# A nanobody against a HicA family toxin

The surface this nanobody covers is one face of a helix, together with neighbouring strands and loops, on a bacterial HicA family toxin from a type II toxin-antitoxin system.

Target: MKLPRDLGGVELARLLCKHFGYRQVNQEGSHMILQTDAPRSHRLSVPAHPVLRPGTLNAILRAVADAKGIAKEDILRHL

Starting nanobody: QVQLQESGGGLVQAGGSLRLSCAVSGSFFSIITMDWYRQAPGKQRELVASLLDEDNAYYADSVKGRFTITRDNAKNTVYLQMNSLKPEDTAVYYCHAKVLLYGGRRRRASYWGQGTQVTVSS

The predicted pose of the binder on its target:
């Protein structure tokens, strides 16, 4: 599995909202605050950087994967 | 080839309003994101506004509540409505698009407009 090197924060947030049941509920500084209610409530912070650092991207993908009970690969397939 | 063309900049007094437009043309499969950036003299280019979807957008804290980004999908055009303008909003405003190009690999590519000057006088 290979993380993209050119994925931006807004691009990722849009993907999560479109395909993974998240919605934007707030904005804190340079971070978009996303919320999902299924399968359980989960709140996620995504920085609006033009390109996400690999560590930040990986942490977000792991958090979503854990919250949704899926693999990171399931998220990356939507790219 | 994909091209972005900004328009709508100009000189305006503090408290005034301007509406910027950016039209995307050329050969592409779809538009992934459309954003507005700005760059003041001697400063780094900063993200001003970006659309997440039809109902949601990101805004820099410095413009939140004053600027609104919208899109006309039929025209592949994004707008930035700028209200309650301040001298610190003076900058060159750039449209940026990330698109999905045609091809077997479905490549993502970024394109920038040439910029439009916004000058806000006190």
């Amino acid at each position: 599995m290979k993380l993209p090197r050119d994925l931006g924060g807004v691009e990722l947030a849009r993907l999560l909202c479109k395909h993974f049941g998240y919605r934007q509920v707030n904005q804190e500084g340079s971070h978009m605050i996303l919320q999902t209610d299924a399968p359980r409530s989960h709140r996620l912070s995504v920085p609006a950087h033009p390109v996400l650092r690999p560590g930040t991207l990986n942490a977000i993908l792991r958090a979503v994967a854990d919250a949704k009970g899926i693999a990171k690969e399931d998220i990356l397939r939507h790219l | 080839q994909v091209q972005l063309q900004e328009s709508g900049g100009g000189l305006v007094q503090a408290g005034g309003s301007l509406r910027l437009s950016c039209a995307v043309s050329g050969s592409f499969f779809s538009i992934i994101t459309m954003d507005w950036y700005r760059q003041a003299p001697g400063k780094q280019r900063e993200l001003v506004a970006s659309l997440l979807d039809e109902d949601n957008a990101y805004y820099a804290d410095s413009v939140k509540g004053r600027f609104t980004i919208t899109r006309d999908n039929a025209k592949n055009t994004v707008y930035l409505q700028m209200n309650s303008l301040k001298p610190e909003d003076t900058a060159v405003y750039y449209c940026h698009a990330k698109v999905l190009l045609y091809g077997g690999r479905r490549r993502r590519a970024s394109y920038w407009g040439q910029g439009t000057q916004v000058t806000v006088s006190s």

Numbering runs sequentially along each chain, not by an antibody scheme. Every structure and outcome here comes from computation, and none from an assay. Each step alters the template, meaning the best design so far. Substitutions are always in the nanobody, and toxin residues are marked "target".

## The helix face

Step 1. What does Thr33→Leu do in CDR1?

Result: It is predicted to boost binding, and Leu33 enters the template. Both side chains rest against target Glu11, but leucine is larger and less polar, so it may cover the glutamate's carbon stem better. Leu51 also gains a backbone hydrogen bond to target Arg14.

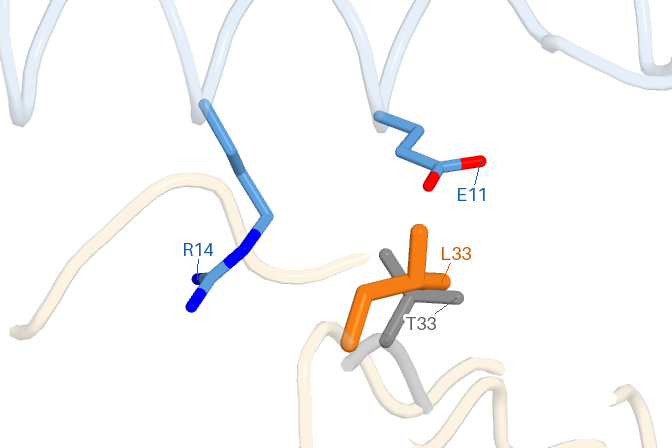
Thr33→Leu beside target Glu11 and Arg14, with the old side chain gray, the new one orange and target residues blue. The close-ups each come from a single predicted structure, whose polar contacts are dashed; the text counts only contacts that most of the models share.

Step 2. How do Ala57→Tyr in CDR2 and Lys98→Asn and Arg106→Ile in CDR3 fare together?

Result: Predicted binding diminishes sharply, and the template stands. The variant has no reliable placement on the toxin. In the template, Lys98 forms a salt bridge with target Glu11 and a hydrogen bond to the backbone of target Asp6, while Ala57 and Arg106 only graze the surface. Short, neutral asparagine cannot supply that bridge, a plausible but unisolated cause.

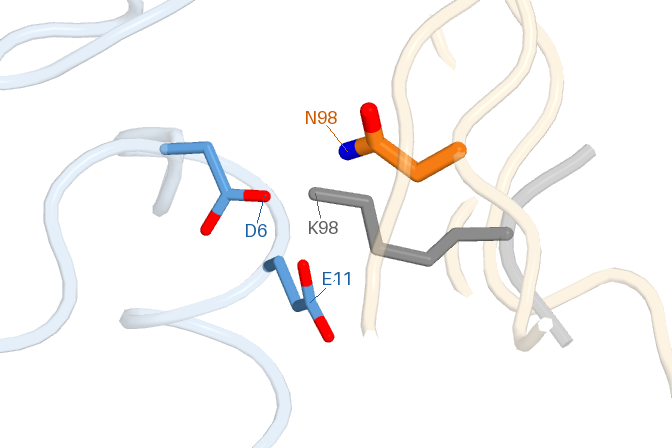
Lys98→Asn with target Asp6 and Glu11.

Step 3. What follows from Ile32→Gln and Leu33→Asn in CDR1, with Ser50→His in CDR2?

Result: The set is predicted to diminish binding greatly and is dropped. No dependable complex emerges. Ile32 and Leu33 lie against target Glu11, and Ser50 against target Val10. Polar amides may cover the helix poorly, or histidine may crowd the valine.

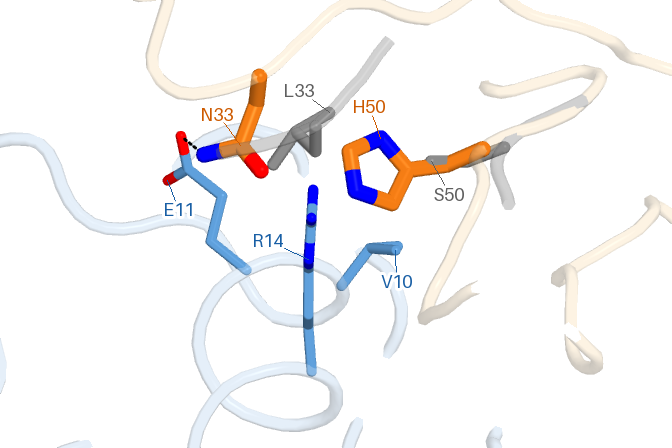
Leu33→Asn and Ser50→His near target Val10, Glu11 and Arg14.

## CDR2 and the target strands

Step 4. What happens with Ser50→Ile, Asn56→Ala and Ala57→Ser in CDR2?

Result: Binding is predicted to diminish steeply, so the template stays. The docking becomes uncertain. Asn56 and Ala57 only brush target Gln24, with Ala57 also near target Gln27. Isoleucine should suit target Val10 chemically, so space at position 50 may be the problem, though neither replacement of Ser50 comes alone.

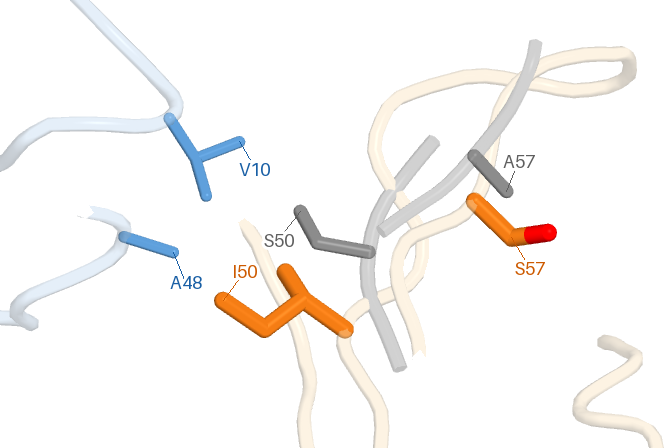
Ser50→Ile and Ala57→Ser with target Val10 and Ala48.

Step 5. What is the effect of Tyr58→Glu in CDR2?

Result: This one substitution is predicted to diminish binding severely and is discarded. The nanobody no longer finds a convincing position. The Tyr58 ring spreads across target Gln27, Ser30, Met32 and Ala48. Glutamate offers less surface and brings a charge to an uncharged patch, which probably explains the loss.

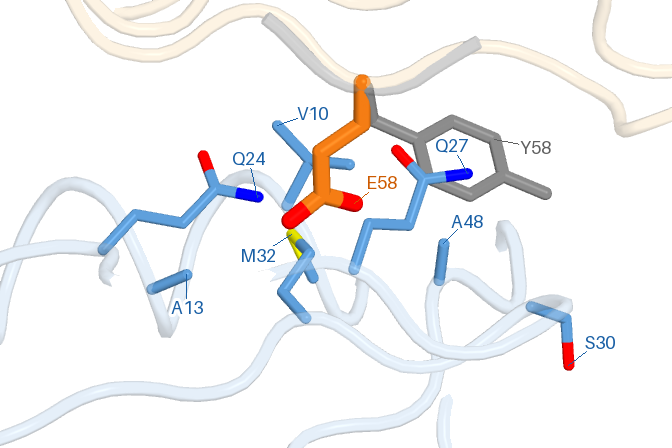
Tyr58→Glu, overlaid on the template's pose, with target Val10, Gln27, Ser30, Met32 and Ala48.

Step 6. How does Asn56→Gln in CDR2 compare?

Result: Predicted binding is essentially unchanged, and the template keeps Asn56. The longer glutamine settles against target Gln24 and hydrogen-bonds to its backbone, and Arg106 meets target Leu79. However, Leu51 loses its hydrogen bond to target Arg14, so gains and losses may cancel.

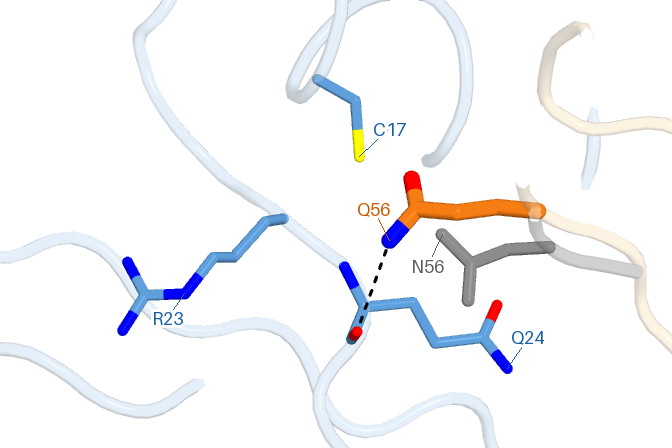
Asn56→Gln with target Cys17, Arg23 and Gln24.

Step 7. What comes of Ile32→Leu in CDR1, with Leu51→Phe and Tyr58→Phe in CDR2?

Result: Together they are predicted to diminish binding heavily, and none is kept. No trustworthy arrangement is found. The template's Ile32 and Leu51 both make backbone hydrogen bonds to target Arg14, which new side chains could disturb. Phe58 keeps the ring but lacks the hydroxyl. The contacts do not single out a cause.

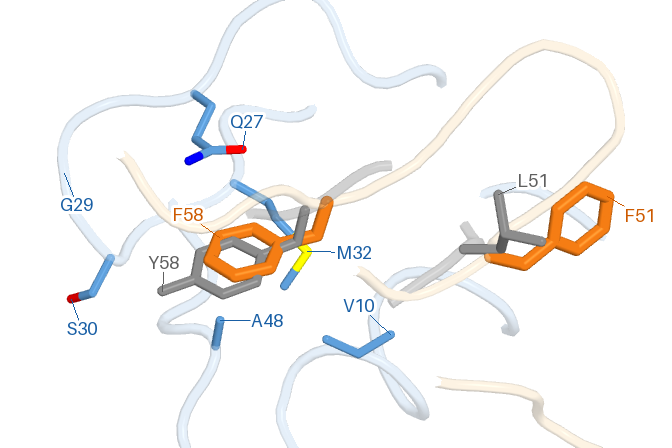
Tyr58→Phe and Leu51→Phe with target Val10, Gln27, Ser30, Met32 and Ala48.

## Where the loops meet the helix and strands

Step 8. What do Ile32→Tyr in CDR1 and Arg108→Tyr in CDR3 do?

Result: The pair is predicted to diminish binding greatly, leaving the template as it is. The modelled complex is unreliable. Arg108 forms salt bridges with target Asp6 and Glu11, which neutral tyrosine cannot replace. A ring at position 32 may also be too bulky beside target Glu11 and Arg14.

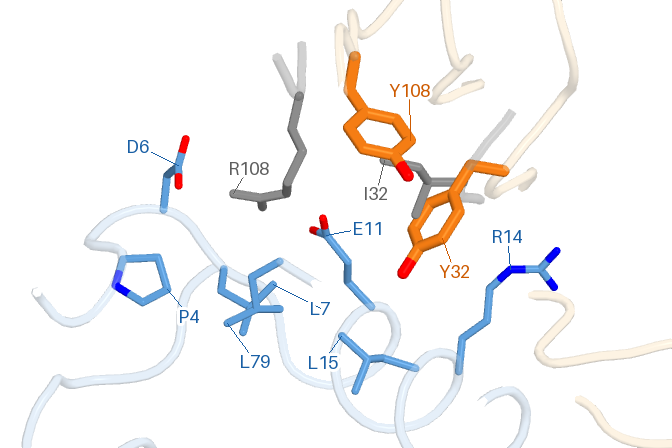
Ile32→Tyr and Arg108→Tyr with target Asp6, Glu11, Arg14, Leu15 and Leu79.

Step 9. How do Leu52→Ile in CDR2 and Leu100→Tyr in CDR3 fare?

Result: They are predicted to boost binding, and both join the template. Ile52 keeps leucine's contacts with target Arg14 and Met32, including the backbone hydrogen bond to Arg14, but gives up target Val10 and Gln24. Leu51 loses its bond to target Arg14. Leu100 has no steady partner, whereas Tyr100 hydrogen-bonds to the backbone of target His78. That added reach may help, but the two effects cannot be separated here.

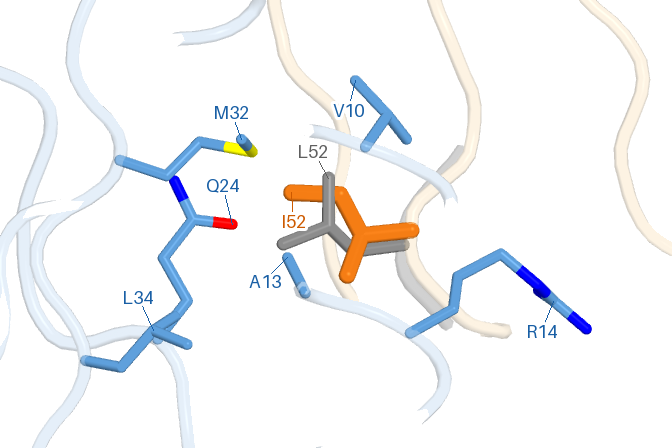
Leu52→Ile with target Val10, Arg14, Gln24 and Met32.

Step 10. What happens with Tyr58→Arg in CDR2 and Lys98→Ser in CDR3?

Result: Predicted binding diminishes drastically, and both are rejected. The nanobody cannot be placed with confidence. Arginine replaces the ring over target Met32 and its neighbours with a flexible, charged chain, while serine cannot form the salt bridge to target Glu11. Either loss could matter.

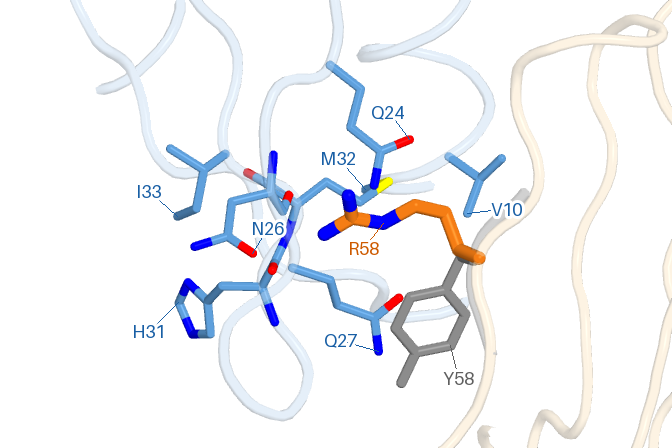
Tyr58→Arg, overlaid on the template's pose, with target Val10, Gln24, Gln27 and Met32.

Step 11. What follows from Ile52→Glu, Ala57→Leu and Tyr58→Gln in CDR2?

Result: The trio is predicted to diminish binding sharply and is set aside. No credible docking remains. Ile52 and Tyr58 both cover target Met32, and polar replacements probably suit its greasy side chain poorly, even if Glu52 could pair with target Arg14. Leu57 adds bulk near target Gln24 and Gln27.

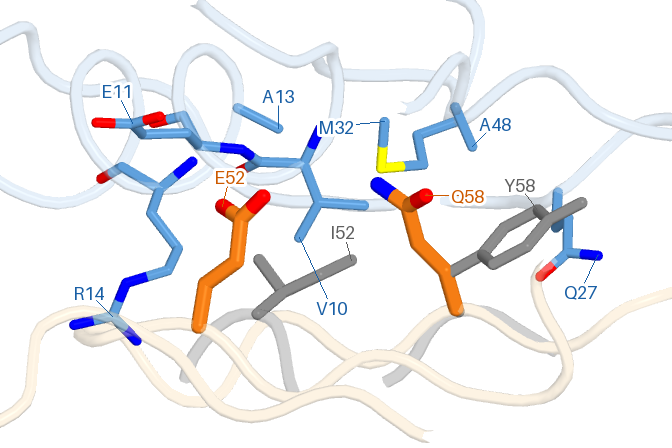
Tyr58→Gln and Ile52→Glu, overlaid on the template's pose, with target Val10, Arg14, Gln27, Met32 and Ala48.

Step 12. What comes of Ser30→Asp and Ile32→Leu in CDR1, with Asn56→Gly in CDR2?

Result: These are predicted to boost binding greatly, and all three enter the template. Binder Ser30 has no lasting contact, but Asp30 forms a salt bridge with target Lys18. Leu32 keeps isoleucine's contacts and also nestles against target Arg14, Leu15 and Lys18. Gly56 withdraws from target Gln24, while Ile52 reaches target Ala13 and Gln24, and Asp53 meets target Cys17.

Some contacts go: Tyr37 with target Pro50, Asp61 with target Gly29, and Lys98 with target Asp6. Fuller coverage of the helix may outweigh them, but the credit is shared. Leu32 also appears in step 7, so its company evidently matters.

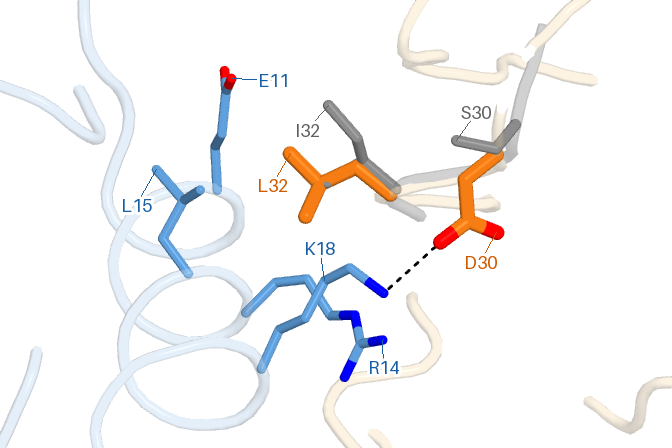
Ile32→Leu and Ser30→Asp with target Glu11, Arg14, Leu15 and Lys18, the earlier binder overlaid on the variant's pose.

## Around target Gln24, Lys18 and the chain's end

Step 13. What does Gly56→Lys do in CDR2?

Result: It is predicted to diminish binding strongly, so Gly56 stays. Lysine makes fuller contact with target Gln24, Lys98 and Arg108 engage target Asp6, and Tyr100 touches target Leu79. Yet Leu32 loses its packing with target Arg14 and Leu15, and Leu33 leaves target Glu11. The long, charged side chain may unseat CDR1 indirectly.

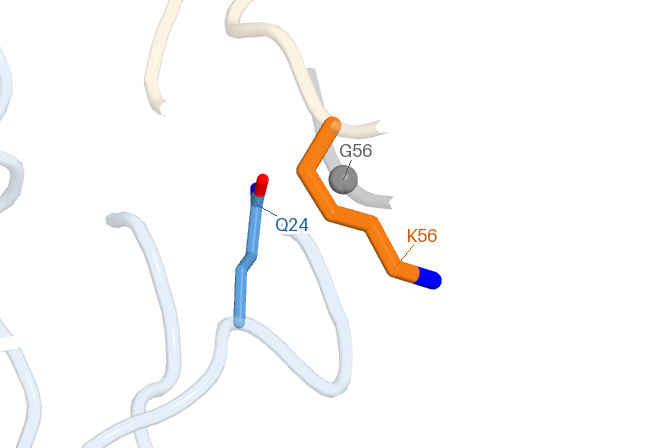
Gly56→Lys beside target Gln24.

Step 14. What is the effect of Tyr100→Lys in CDR3?

Result: Binding is predicted to diminish greatly, and Tyr100 is retained. In the current template, its ring lies against target Lys18 and it hydrogen-bonds to target His19. Lysine instead bonds to the backbone of target Leu79. Despite new hydrogen bonds to target Asp6 and Arg14, the Asp30 salt bridge and part of the Leu32 packing disappear. The ring may therefore help hold CDR1 on the helix.

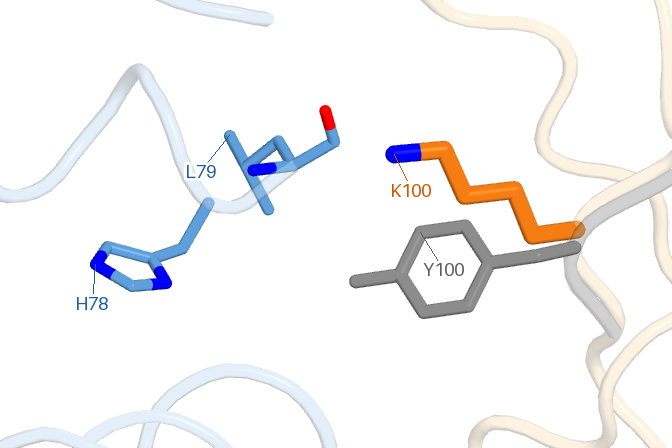
Tyr100→Lys with target His78 and Leu79, the earlier binder overlaid on the variant's pose.

Step 15. How do Leu32→Ile in CDR1, Tyr59→His in CDR2 and Tyr100→Leu in CDR3 fare?

Result: The combination is predicted to diminish binding steeply and is not kept. His59 preserves the backbone hydrogen bond to target Gln27. Ile32, however, no longer lies against target Arg14, Leu15 or Lys18, Leu100 finds no stable partner, and Asp30 loses its salt bridge. Contacts regained elsewhere apparently cannot make up for uncovering this end of the helix.

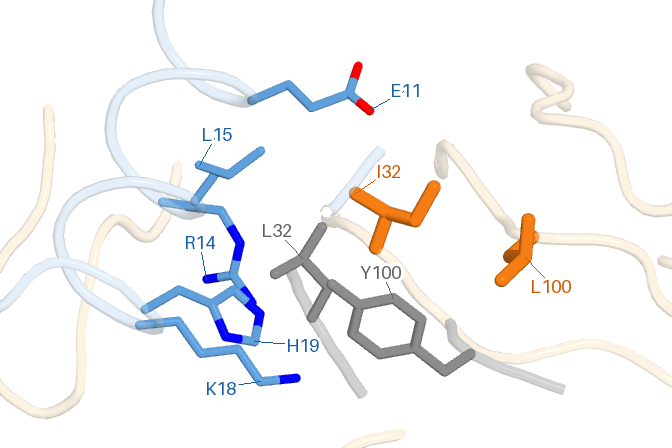
Leu32→Ile and Tyr100→Leu with target Glu11, Arg14, Leu15, Lys18 and His19.

Step 16. What happens with Ala57→Gly in CDR2, and Lys98→Arg and Arg105→Gly in CDR3?

Result: Predicted binding diminishes sharply, and the template holds. Gly57 keeps the backbone hydrogen bond to target Gln24, Arg98 keeps the salt bridge to target Glu11, and position 105 has no steady contact either way. Still, the nanobody shifts, parting Asp30 from target Lys18 and Leu32 from target Arg14. The local contacts do not explain why, though glycine flexibility or arginine bulk may contribute.

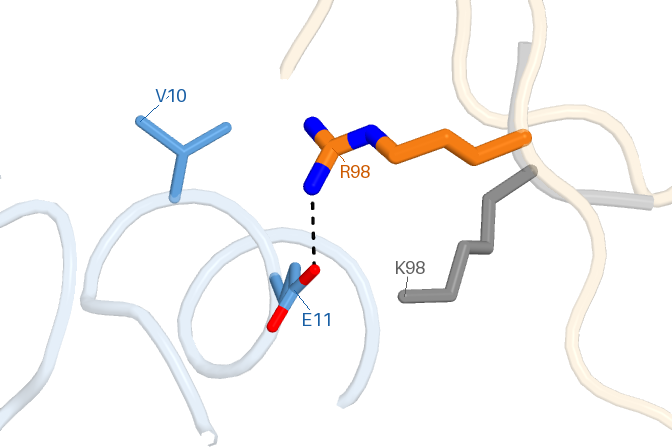
Lys98→Arg with target Val10 and Glu11.

Step 17. What follows from Leu32→Pro in CDR1 and Asp53→Val in CDR2?

Result: The pair is predicted to diminish binding severely and is dropped. Proline, which constrains the backbone, only skims target Arg14 and loses leucine's hydrogen bond and broad packing. Asp53 sits against target Cys17 and Arg23 and hydrogen-bonds to the backbone of target Gln24, whereas valine merely brushes the helix. The nanobody shifts, and either substitution could be responsible.

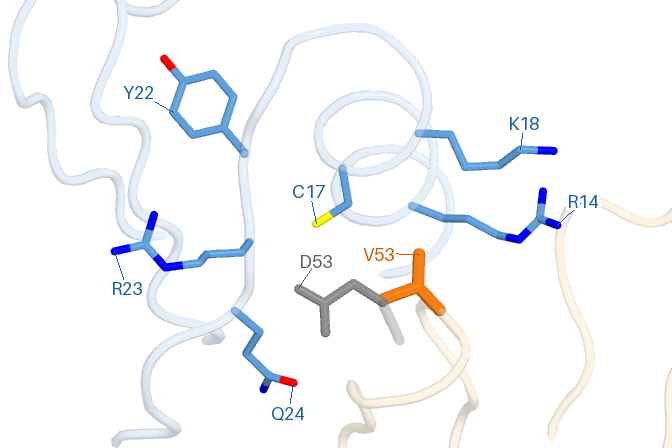
Asp53→Val with target Arg14, Cys17, Lys18, Arg23 and Gln24.

## The whole interface

The best design comes from step 12 and carries Ser30→Asp, Ile32→Leu, Thr33→Leu, Leu52→Ile, Asn56→Gly and Leu100→Tyr. It is predicted to bind far better than the start, with a confidently modelled interface.

Final nanobody: QVQLQESGGGLVQAGGSLRLSCAVSGSFFDILLMDWYRQAPGKQRELVASLIDEDGAYYADSVKGRFTITRDNAKNTVYLQMNSLKPEDTAVYYCHAKVYLYGGRRRRASYWGQGTQVTVSS

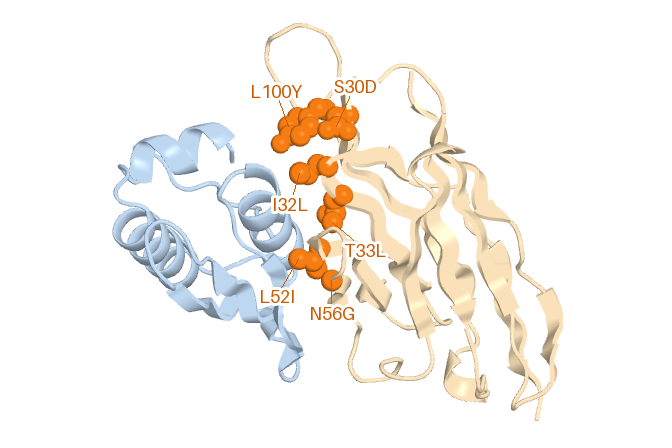
The whole final complex, with the target pale blue, the binder pale orange and side chains that differ from the start as orange spheres.

On the target helix, the predictions favor leucines at binder positions 32 and 33, covering the stretch from target Val10 to Lys18. Complementary charges flank them: Asp30 for target Lys18, and Lys98 and Arg108 for target Glu11. Tyr100 adds a ring against target Lys18 and a hydrogen bond to target His19.

Toward the strands, they favor hydrophobic Ile52 and aromatic Tyr58 over target Met32, with glycine at 56. Asp53 and the backbones of Ala57 and Tyr59 supply hydrogen bonds to target Gln24 and Gln27.

The clearest things to avoid, each tested alone, are glutamate at 58 and lysine at 56 or 100. Combined substitutions also caution against polar residues at 32, 33 or 52, proline at 32, bulk at 50, and removing the positive charge at 98 or 108. Above all, the predictions favor keeping CDR1 seated on the helix over gaining contacts at the edges.